The target is the excreted virulence factor EspC (Type VII ESX diderm) from Actinomycetes, or possibly one domain of it.

Target sequence: MGSGQKRLDEIAGIEFRGKVPATVAAYAKATQRFAHDLARELDAAESAAEAAMGQLKGHPLLRGVDIRARAWWVSRHLREARELVQGVSAEAVKFNVQFRQEFLEAMNEQRSGKRSEYKGKVDL

Starting binder sequence: MSKAAKKLYKYLTKRVDEVFDEIEKLNDEMDEEDDEDIEKEKFKEFKANNKAYIKLLKMMNEVRR

Backbone model:
């Protein structure tokens, strides 16, 4: 995978013009991928940060401090960040799905109905 | 977190990754599909997989709490 800057550049480079269904899908795809990868990194970072704080056990300036409880309490912010980022992924998908439902499926239904409607004056 | 909860979290993480890979595959297939009927079928699978993805993420969050 590229860096976080590369993923952000991909998202920022998508413009909603021309083939709008394709650009909507591309934006949702890039955003979901970014959020999925970031959530994974936050999960790993939470575990690593909690473990690093756990290494402070026995530190002379922290005698009497519940290192485990405090490490958990501090790292919870990365768990909460992961949940927020997961919400980004979910909304990115809903953006594309809702667009297709509101515009593409509705258009196809109207076209189907019109096609079945009529042609037949004689066919001449 | 209990030993059982850690095991379940690891399983759910694996399932999330598998479903995400299927979503990515379906995205690519829909982008390249010229047949409207086949693309519609892939879109149904895409929606089902995204629903499963969201549900698995919610389950992971509950286990982690």
């Amino acid at each position: 995978m590229g860096s976080g800057q590369k993923r952000l550049d991909e998202i920022a480079g998508i413009e909603f013009r021309g083939k709008v269904p394709a650009t909507v899908a591309a934006y949702a795809k890039a955003t979901q991928r970014f959020a999925h990868d970031l959530a994974r990194e936050l999960d790993a970072a939470e575990s690593a940060a909690e473990a690093a704080m756990g290494q402070l056990k026995g530190h002379p300036l922290l005698r009497g401090v519940d290192i485990r409880a405090r490490a958990w309490w501090v790292s919870r912010h990365l768990r909460e960040a992961r949940e927020l980022v997961q919400g980004v992924s979910a909304e990115a998908v809903k953006f594309n799905v809702q667009f297709r439902q509101e515009f593409l499926e509705a258009m196809n239904e109207q076209r189907s109905g019109k096609r079945s409607e009529y042609k037949g004056k004689v066919d001449l | 977190m209990s030993k059982a909860a850690k095991k379940l979290y690891k399983y759910l993480t694996k399932r999330v990754d598998e479903v995400f890979d299927e979503i990515e595959k379906l995205n690519d297939e829909m982008d390249e599909e010229d047949d409207e009927d086949i693309e519609k079928e892939k879109f149904k699978e895409f929606k089902a997989n995204n629903k499963a993805y969201i549900k698995l993420l919610k389950m992971m969050n509950e286990v982690r709490r």

All structures and binding outcomes here are computed predictions, and none has been checked by experiment.

What happens when R65L puts a leucine at the very end of the binder? The mutation is predicted to impair binding. The binder's Arg65 sits in the tail after helix 2 with no steady hold on the target, yet the mutant cannot be placed reliably in the complex. The contacts do not explain the loss.

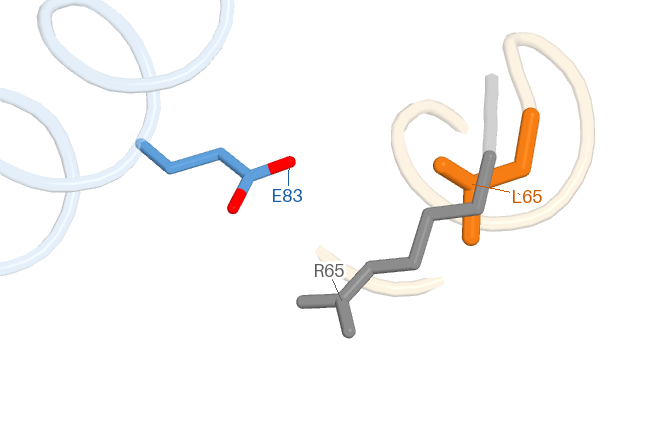
R65L near target Glu83, with the old side chain in gray, the new one in orange and the target's residues in blue. The close-ups each come from a single predicted structure, whose polar contacts are dashed; some don't hold up in repeat predictions, and the text doesn't count them.

How does Y53F, which removes a hydroxyl from helix 2, compare with the parent sequence? It is predicted to impair binding. The binder's Tyr53 hydrogen-bonds to the target's His36, and with phenylalanine there is no dependable model of the complex. Since the ring is retained, the hydroxyl and its bond are probably what is missed.

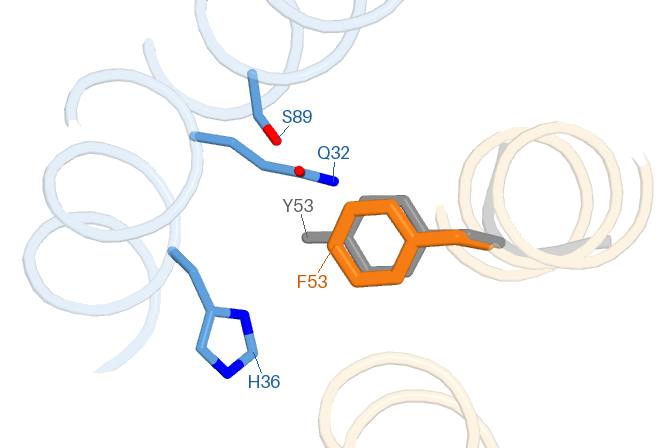
Y53F with target Gln32, His36 and Ser89.

What does an acid do late in helix 2, in N61E? This mutation is predicted to impair binding. The binder's Asn61 hydrogen-bonds to target Arg82 and Gln86 and rests against Glu83. The mutant's placement is uncertain, but repulsion from Glu83 could plausibly outweigh any attraction to Arg82.

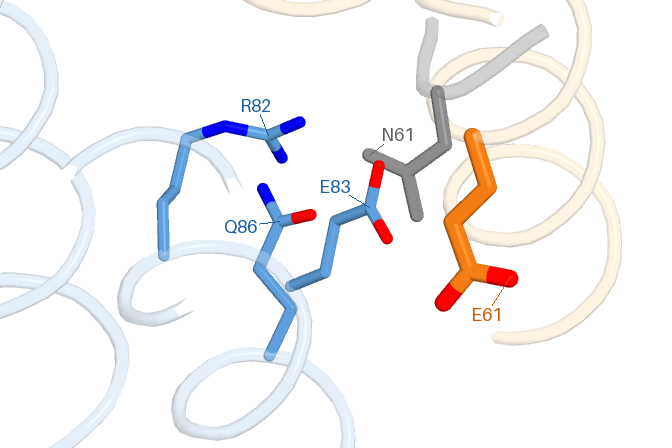
N61E with target Arg82, Glu83 and Gln86.

What comes of adding a hydroxyl in the middle of helix 2 with F46Y? It is predicted to improve binding, and the mutant becomes the parent sequence. The binder's Phe46 touches only target Val97, whereas Tyr46 lies against Val93, Asn96 and Val97 and hydrogen-bonds to Asn96. Tyrosine seems to suit a hydrophobic patch with a polar rim. Elsewhere, binder Asn27 gains a hydrogen bond to the backbone of target Ala25, while binder Met30 and Phe43 reach target Arg100 and Gln101, respectively.

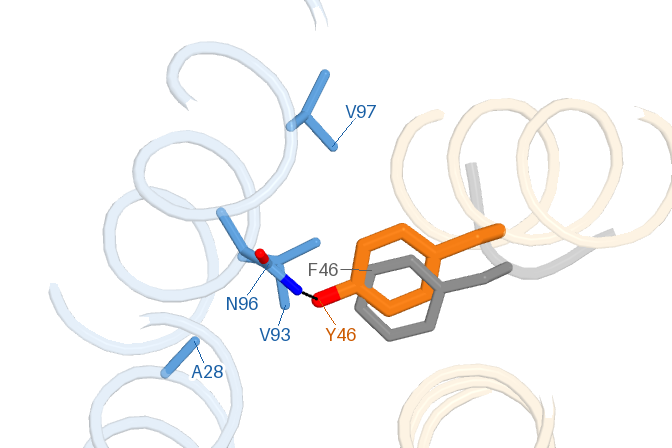
F46Y with target Ala28, Val93, Asn96 and Val97.

And the same exchange one turn earlier, F43Y? Here it is predicted to impair binding. The binder's Phe43 nestles against target Val97, Arg100, Gln101 and Glu105. Tyr43 forms hydrogen bonds to Glu105 and the backbone of Val97, but gives up the packing with Val97 and Gln101. The new bonds apparently do not repay the altered fit of the ring.

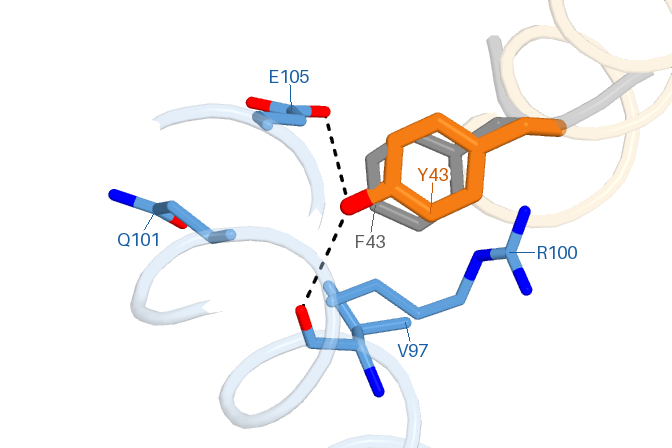
F43Y with target Val97, Arg100, Gln101 and Glu105.

How does the binder respond to L57H, further along helix 2? The mutation is predicted to improve binding greatly, and it joins F46Y in the parent sequence. Both leucine and histidine lie against the target's Gln86, and a polar side chain is probably the better neighbor for that amide. In addition, binder Asn50 gains a hydrogen bond to the backbone of target Ala90, and binder Tyr53 settles against target His36.

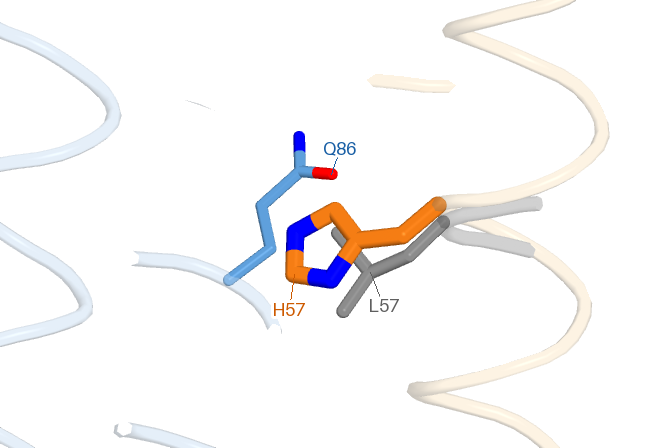
L57H with target Gln86.

Does it matter if D34Q removes a charge from the loop between the binder's helices? Predicted binding is about the same, so the parent sequence stays. Neither Asp34 nor Gln34 makes lasting contact with the target.

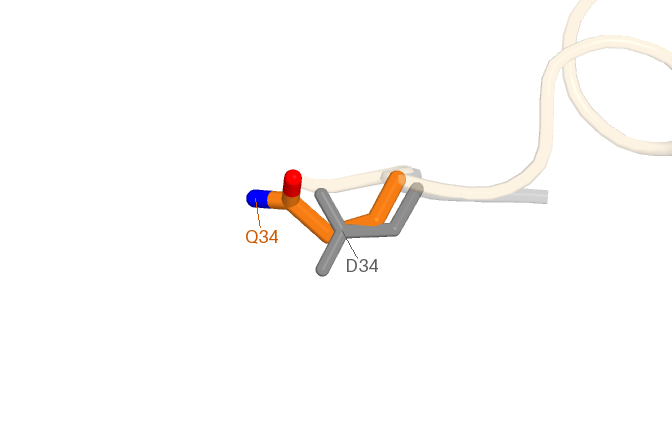
D34Q, with the old binder laid onto the new pose and no target residue close enough to draw.

What about a smaller, more polar ring in helix 2, with F43H? It is predicted to leave binding essentially unchanged and is not kept. The binder's His43 still packs against target Val97 and Arg100, though no longer against Gln101 or Glu105. This suggests that a flat ring on the first pair provides most of what the position needs.

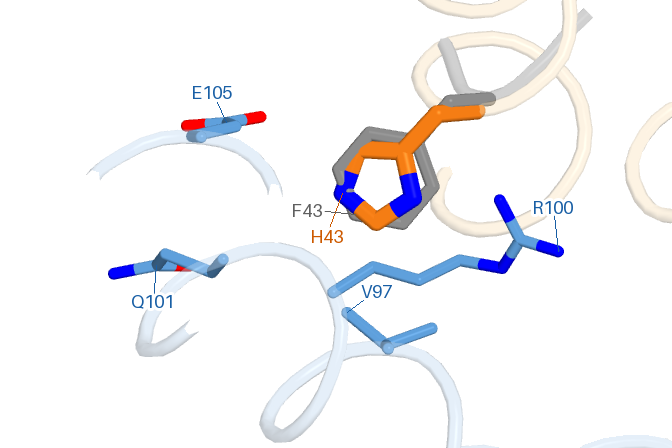
F43H with target Val97, Arg100, Gln101 and Glu105.

What if the binder's loop acid is lengthened, in D34E? No real change in binding is predicted, and Asp34 stays. Glutamate, like aspartate, finds no steady partner on the target, so this position seems to contribute little.

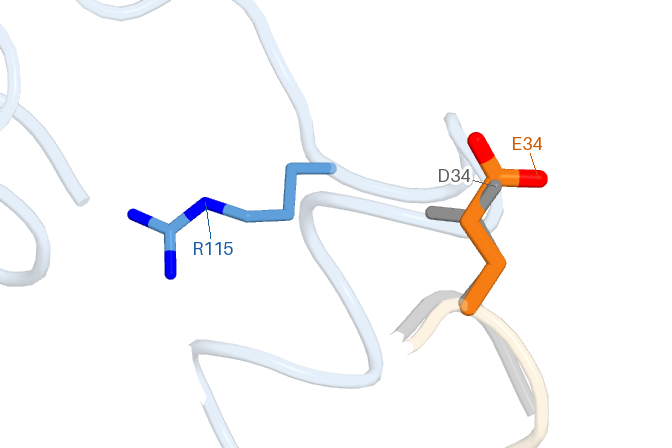
D34E with target Arg115.

How does R64F fare, trading a charge for an aromatic ring at the end of helix 2? It is predicted to impair binding. The binder's Arg64 forms salt bridges with target Asp43 and Glu46 and hydrogen-bonds to Ser47 and the Asp43 backbone. Phe64 keeps none of these, and binder Tyr9 also loses its packing against Asp43. This acidic patch appears to favor a positive charge, even with the target's Arg82 nearby.

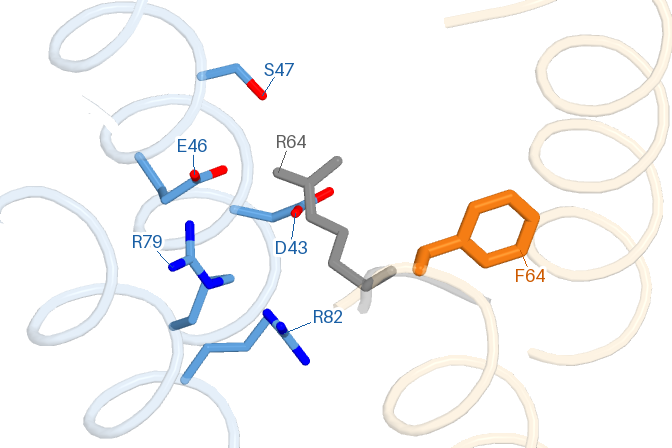
R64F with target Asp43, Glu46, Ser47, Arg79 and Arg82.

What does histidine make of the site a turn earlier, in N61H? Binding is predicted to hold about level, and the parent sequence keeps Asn61. His61 stays against target Glu83 but lacks the hydrogen bonds to Arg82 and Gln86. Among several shifts elsewhere, binder His57 now bonds to target Arg82 and binder Asn50 to target Gln32, which may compensate. Set beside N61E, this points to charge as the trouble with glutamate.

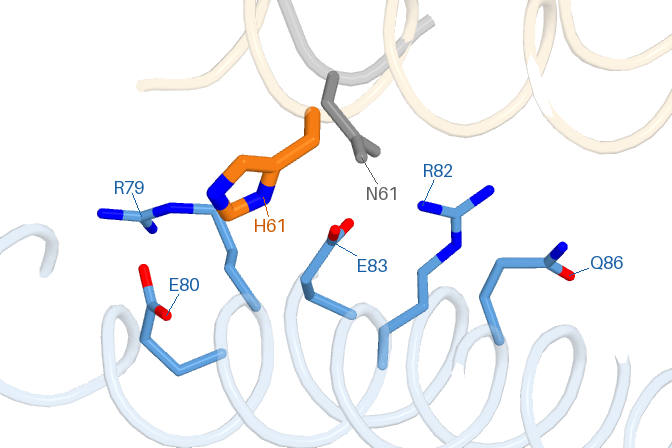
N61H with target Arg79, Glu80, Arg82, Glu83 and Gln86.

What follows when T13D places an acid on helix 1? The mutation is predicted to impair binding. The binder's Thr13 only grazes target Arg40, and Asp13 does likewise, forming no salt bridge. Other contacts come and go, including the loss of those gained elsewhere with F46Y, but N61H loses the same ones at no apparent cost, so the cause is unclear.

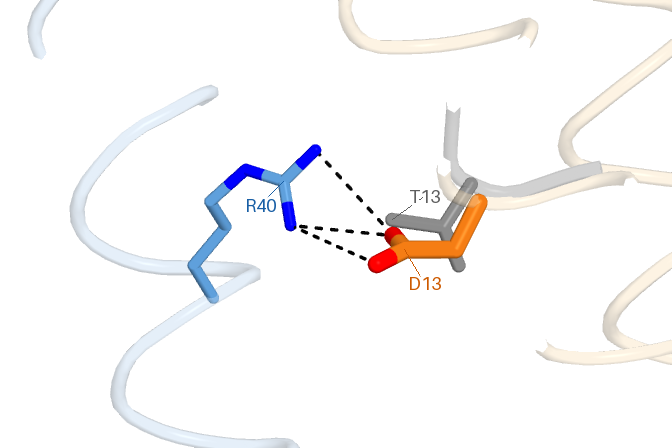
T13D with target Arg40.

How is histidine received further along helix 1, in I23H? It is predicted to impair binding severely. The binder's Ile23 merely brushes target Gln32 and Val93, while His23 presses against both and hydrogen-bonds to Gln32. Meanwhile, binder Tyr53 loses its packing against target His36. The polar ring may crowd the interface or disturb the packing between the binder's helices, a reminder that extra contacts can carry a cost.

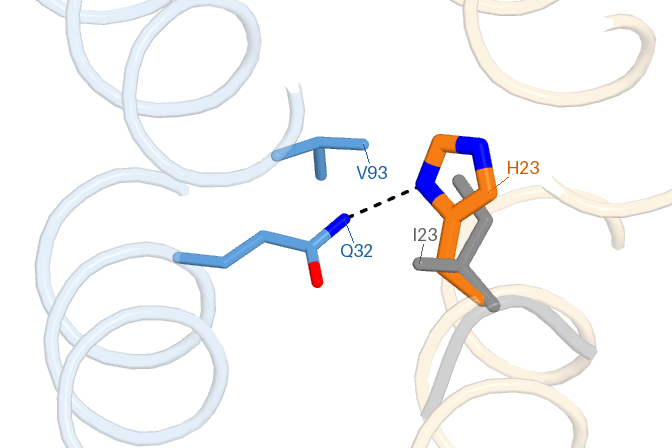
I23H with target Gln32 and Val93.

What is the effect of I54E, which turns a hydrophobic residue of helix 2 into an acid? It is predicted to improve binding and is carried into the parent sequence. Both side chains rest on target Ala90, and binder Asn50 gains a hydrogen bond to target Gln32. That bond also appears with N61H and T13D, so it is unlikely to be the whole reason. Glutamate may suit the nearby positive charge of target Lys94, although no salt bridge is seen.

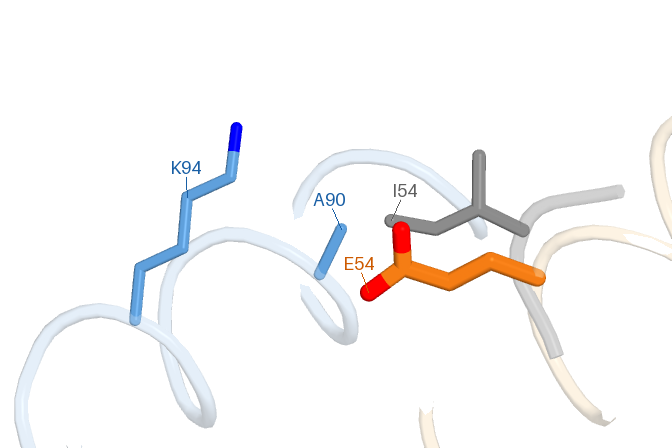
I54E with target Ala90 and Lys94.

What happens when F43Q replaces a helix 2 ring with a flexible amide? This is predicted to impair binding sharply. In the current parent sequence, Phe43 lies against target Val97 and Arg100. Gln43 keeps Val97 and hydrogen-bonds to target Glu105, but lets go of Arg100. The bond from binder Asn50 to target Gln32 also disappears, while binder Asp31 and Glu36 pick up new contacts. As with tyrosine, a bond to Glu105 seems a poor substitute for a well-seated ring.

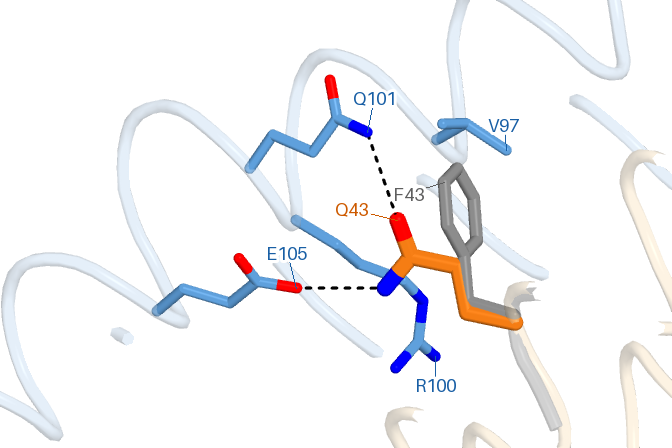
F43Q, with the old binder laid onto the new pose, near target Val97, Arg100, Gln101 and Glu105.

How does a small amide compare with histidine, in H57N? The two are predicted to bind about equally, and His57 stays. The binder's Asn57 lies against target Gln86 just as histidine does, suggesting that polarity matters more here than a ring.

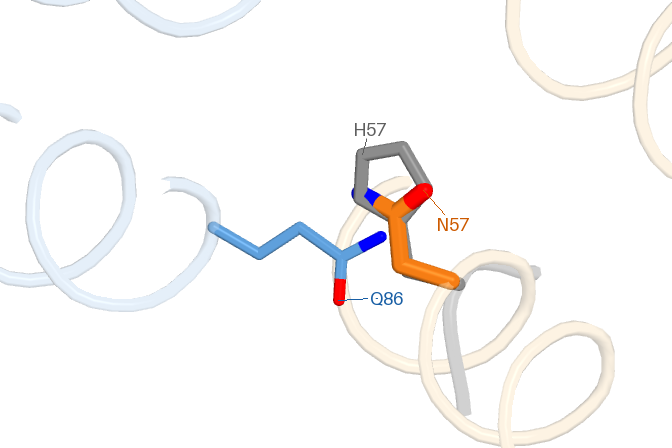
H57N with target Gln86.

What does F43M do, with a side chain that is hydrophobic but not aromatic? The mutation is predicted to impair binding. The binder's Met43 still touches target Val97 and Arg100. Binder Asp31 gains contact with target Ala25, and binder Asn50 loses its bond to target Gln32. Since histidine is tolerated here, a flat shape probably counts for more than hydrophobicity alone.

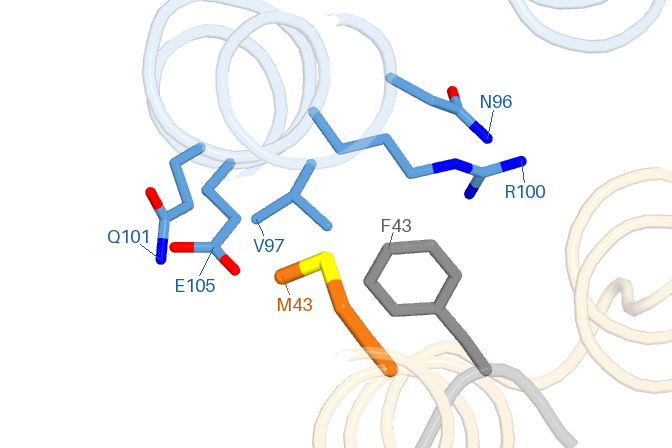
F43M with target Asn96, Val97, Arg100, Gln101 and Glu105.

With Glu54 now in the binder, what does restoring leucine through H57L do? It is predicted to impair binding greatly. Leu57 still lies against target Gln86, but binder Asn50 loses its bond to target Gln32, and a new salt bridge from binder Arg65 to target Glu83 does not make up the difference. Every exchange at position 57 fits a preference for a polar side chain.

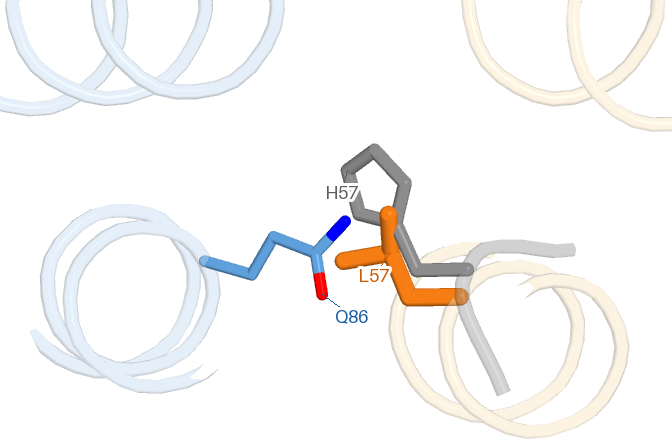
H57L with target Gln86.

What comes of reversing a charge at the start of helix 2 with E36R? Predicted binding hardly moves, and the mutation is not kept. The binder's Glu36 hydrogen-bonds to target Asn108, whereas Arg36 only skims Asn108 and Arg111. That bond at the edge of the interface appears dispensable.

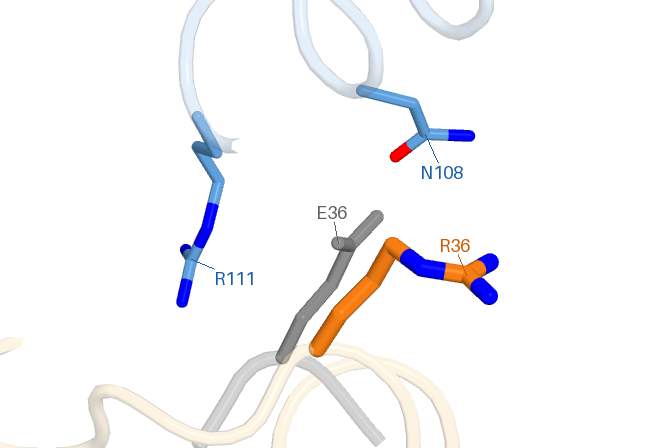
E36R with target Asn108 and Arg111.

The best design overall is F46Y+I54E+L57H. It is predicted to bind far better than the starting binder, and its interface is modelled with confidence.

Final binder sequence: MSKAAKKLYKYLTKRVDEVFDEIEKLNDEMDEEDDEDIEKEKFKEYKANNKAYEKLHKMMNEVRR

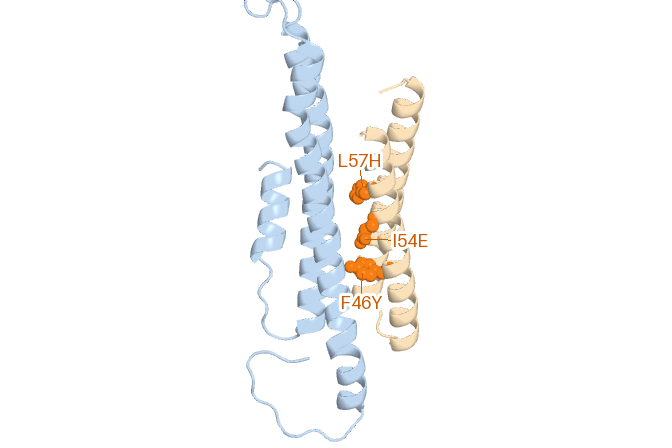
The final complex, with the target in pale blue, the binder in pale orange and the side chains of F46Y+I54E+L57H as orange spheres.

Against this target, the predictions favor a helix 2 that covers the hydrophobic strip of target Ala90, Val93 and Val97 while matching its polar borders. Binder position 43 prefers phenylalanine or histidine against target Val97 and Arg100. Tyrosines at binder positions 46 and 53 combine packing with hydrogen bonds to target Asn96 and His36, respectively, and binder Asn50 bonds to target Gln32. Further along the binder, glutamate is favored over isoleucine at 54, and histidine or asparagine suits both 57 and 61, near target Gln86 and Glu83. Binder Arg64 supplies the positive charge for target Asp43 and Glu46.

In the model, binder Asp17, Glu24, Asp28 and Glu39 pair with target Arg40, Arg33, Lys29 and Arg100, respectively, and binder Tyr9 and Phe20 add packing, though none of these positions is tested by mutation. Binder positions 34 and 36 tolerate the changes tried.

The predictions disfavor tyrosine, glutamine or methionine at binder position 43, phenylalanine at 53 or 64, leucine at 57 or 65, histidine at 23, aspartate at 13 and glutamate at 61. They tend to favor an added hydrogen bond only where the surrounding packing survives.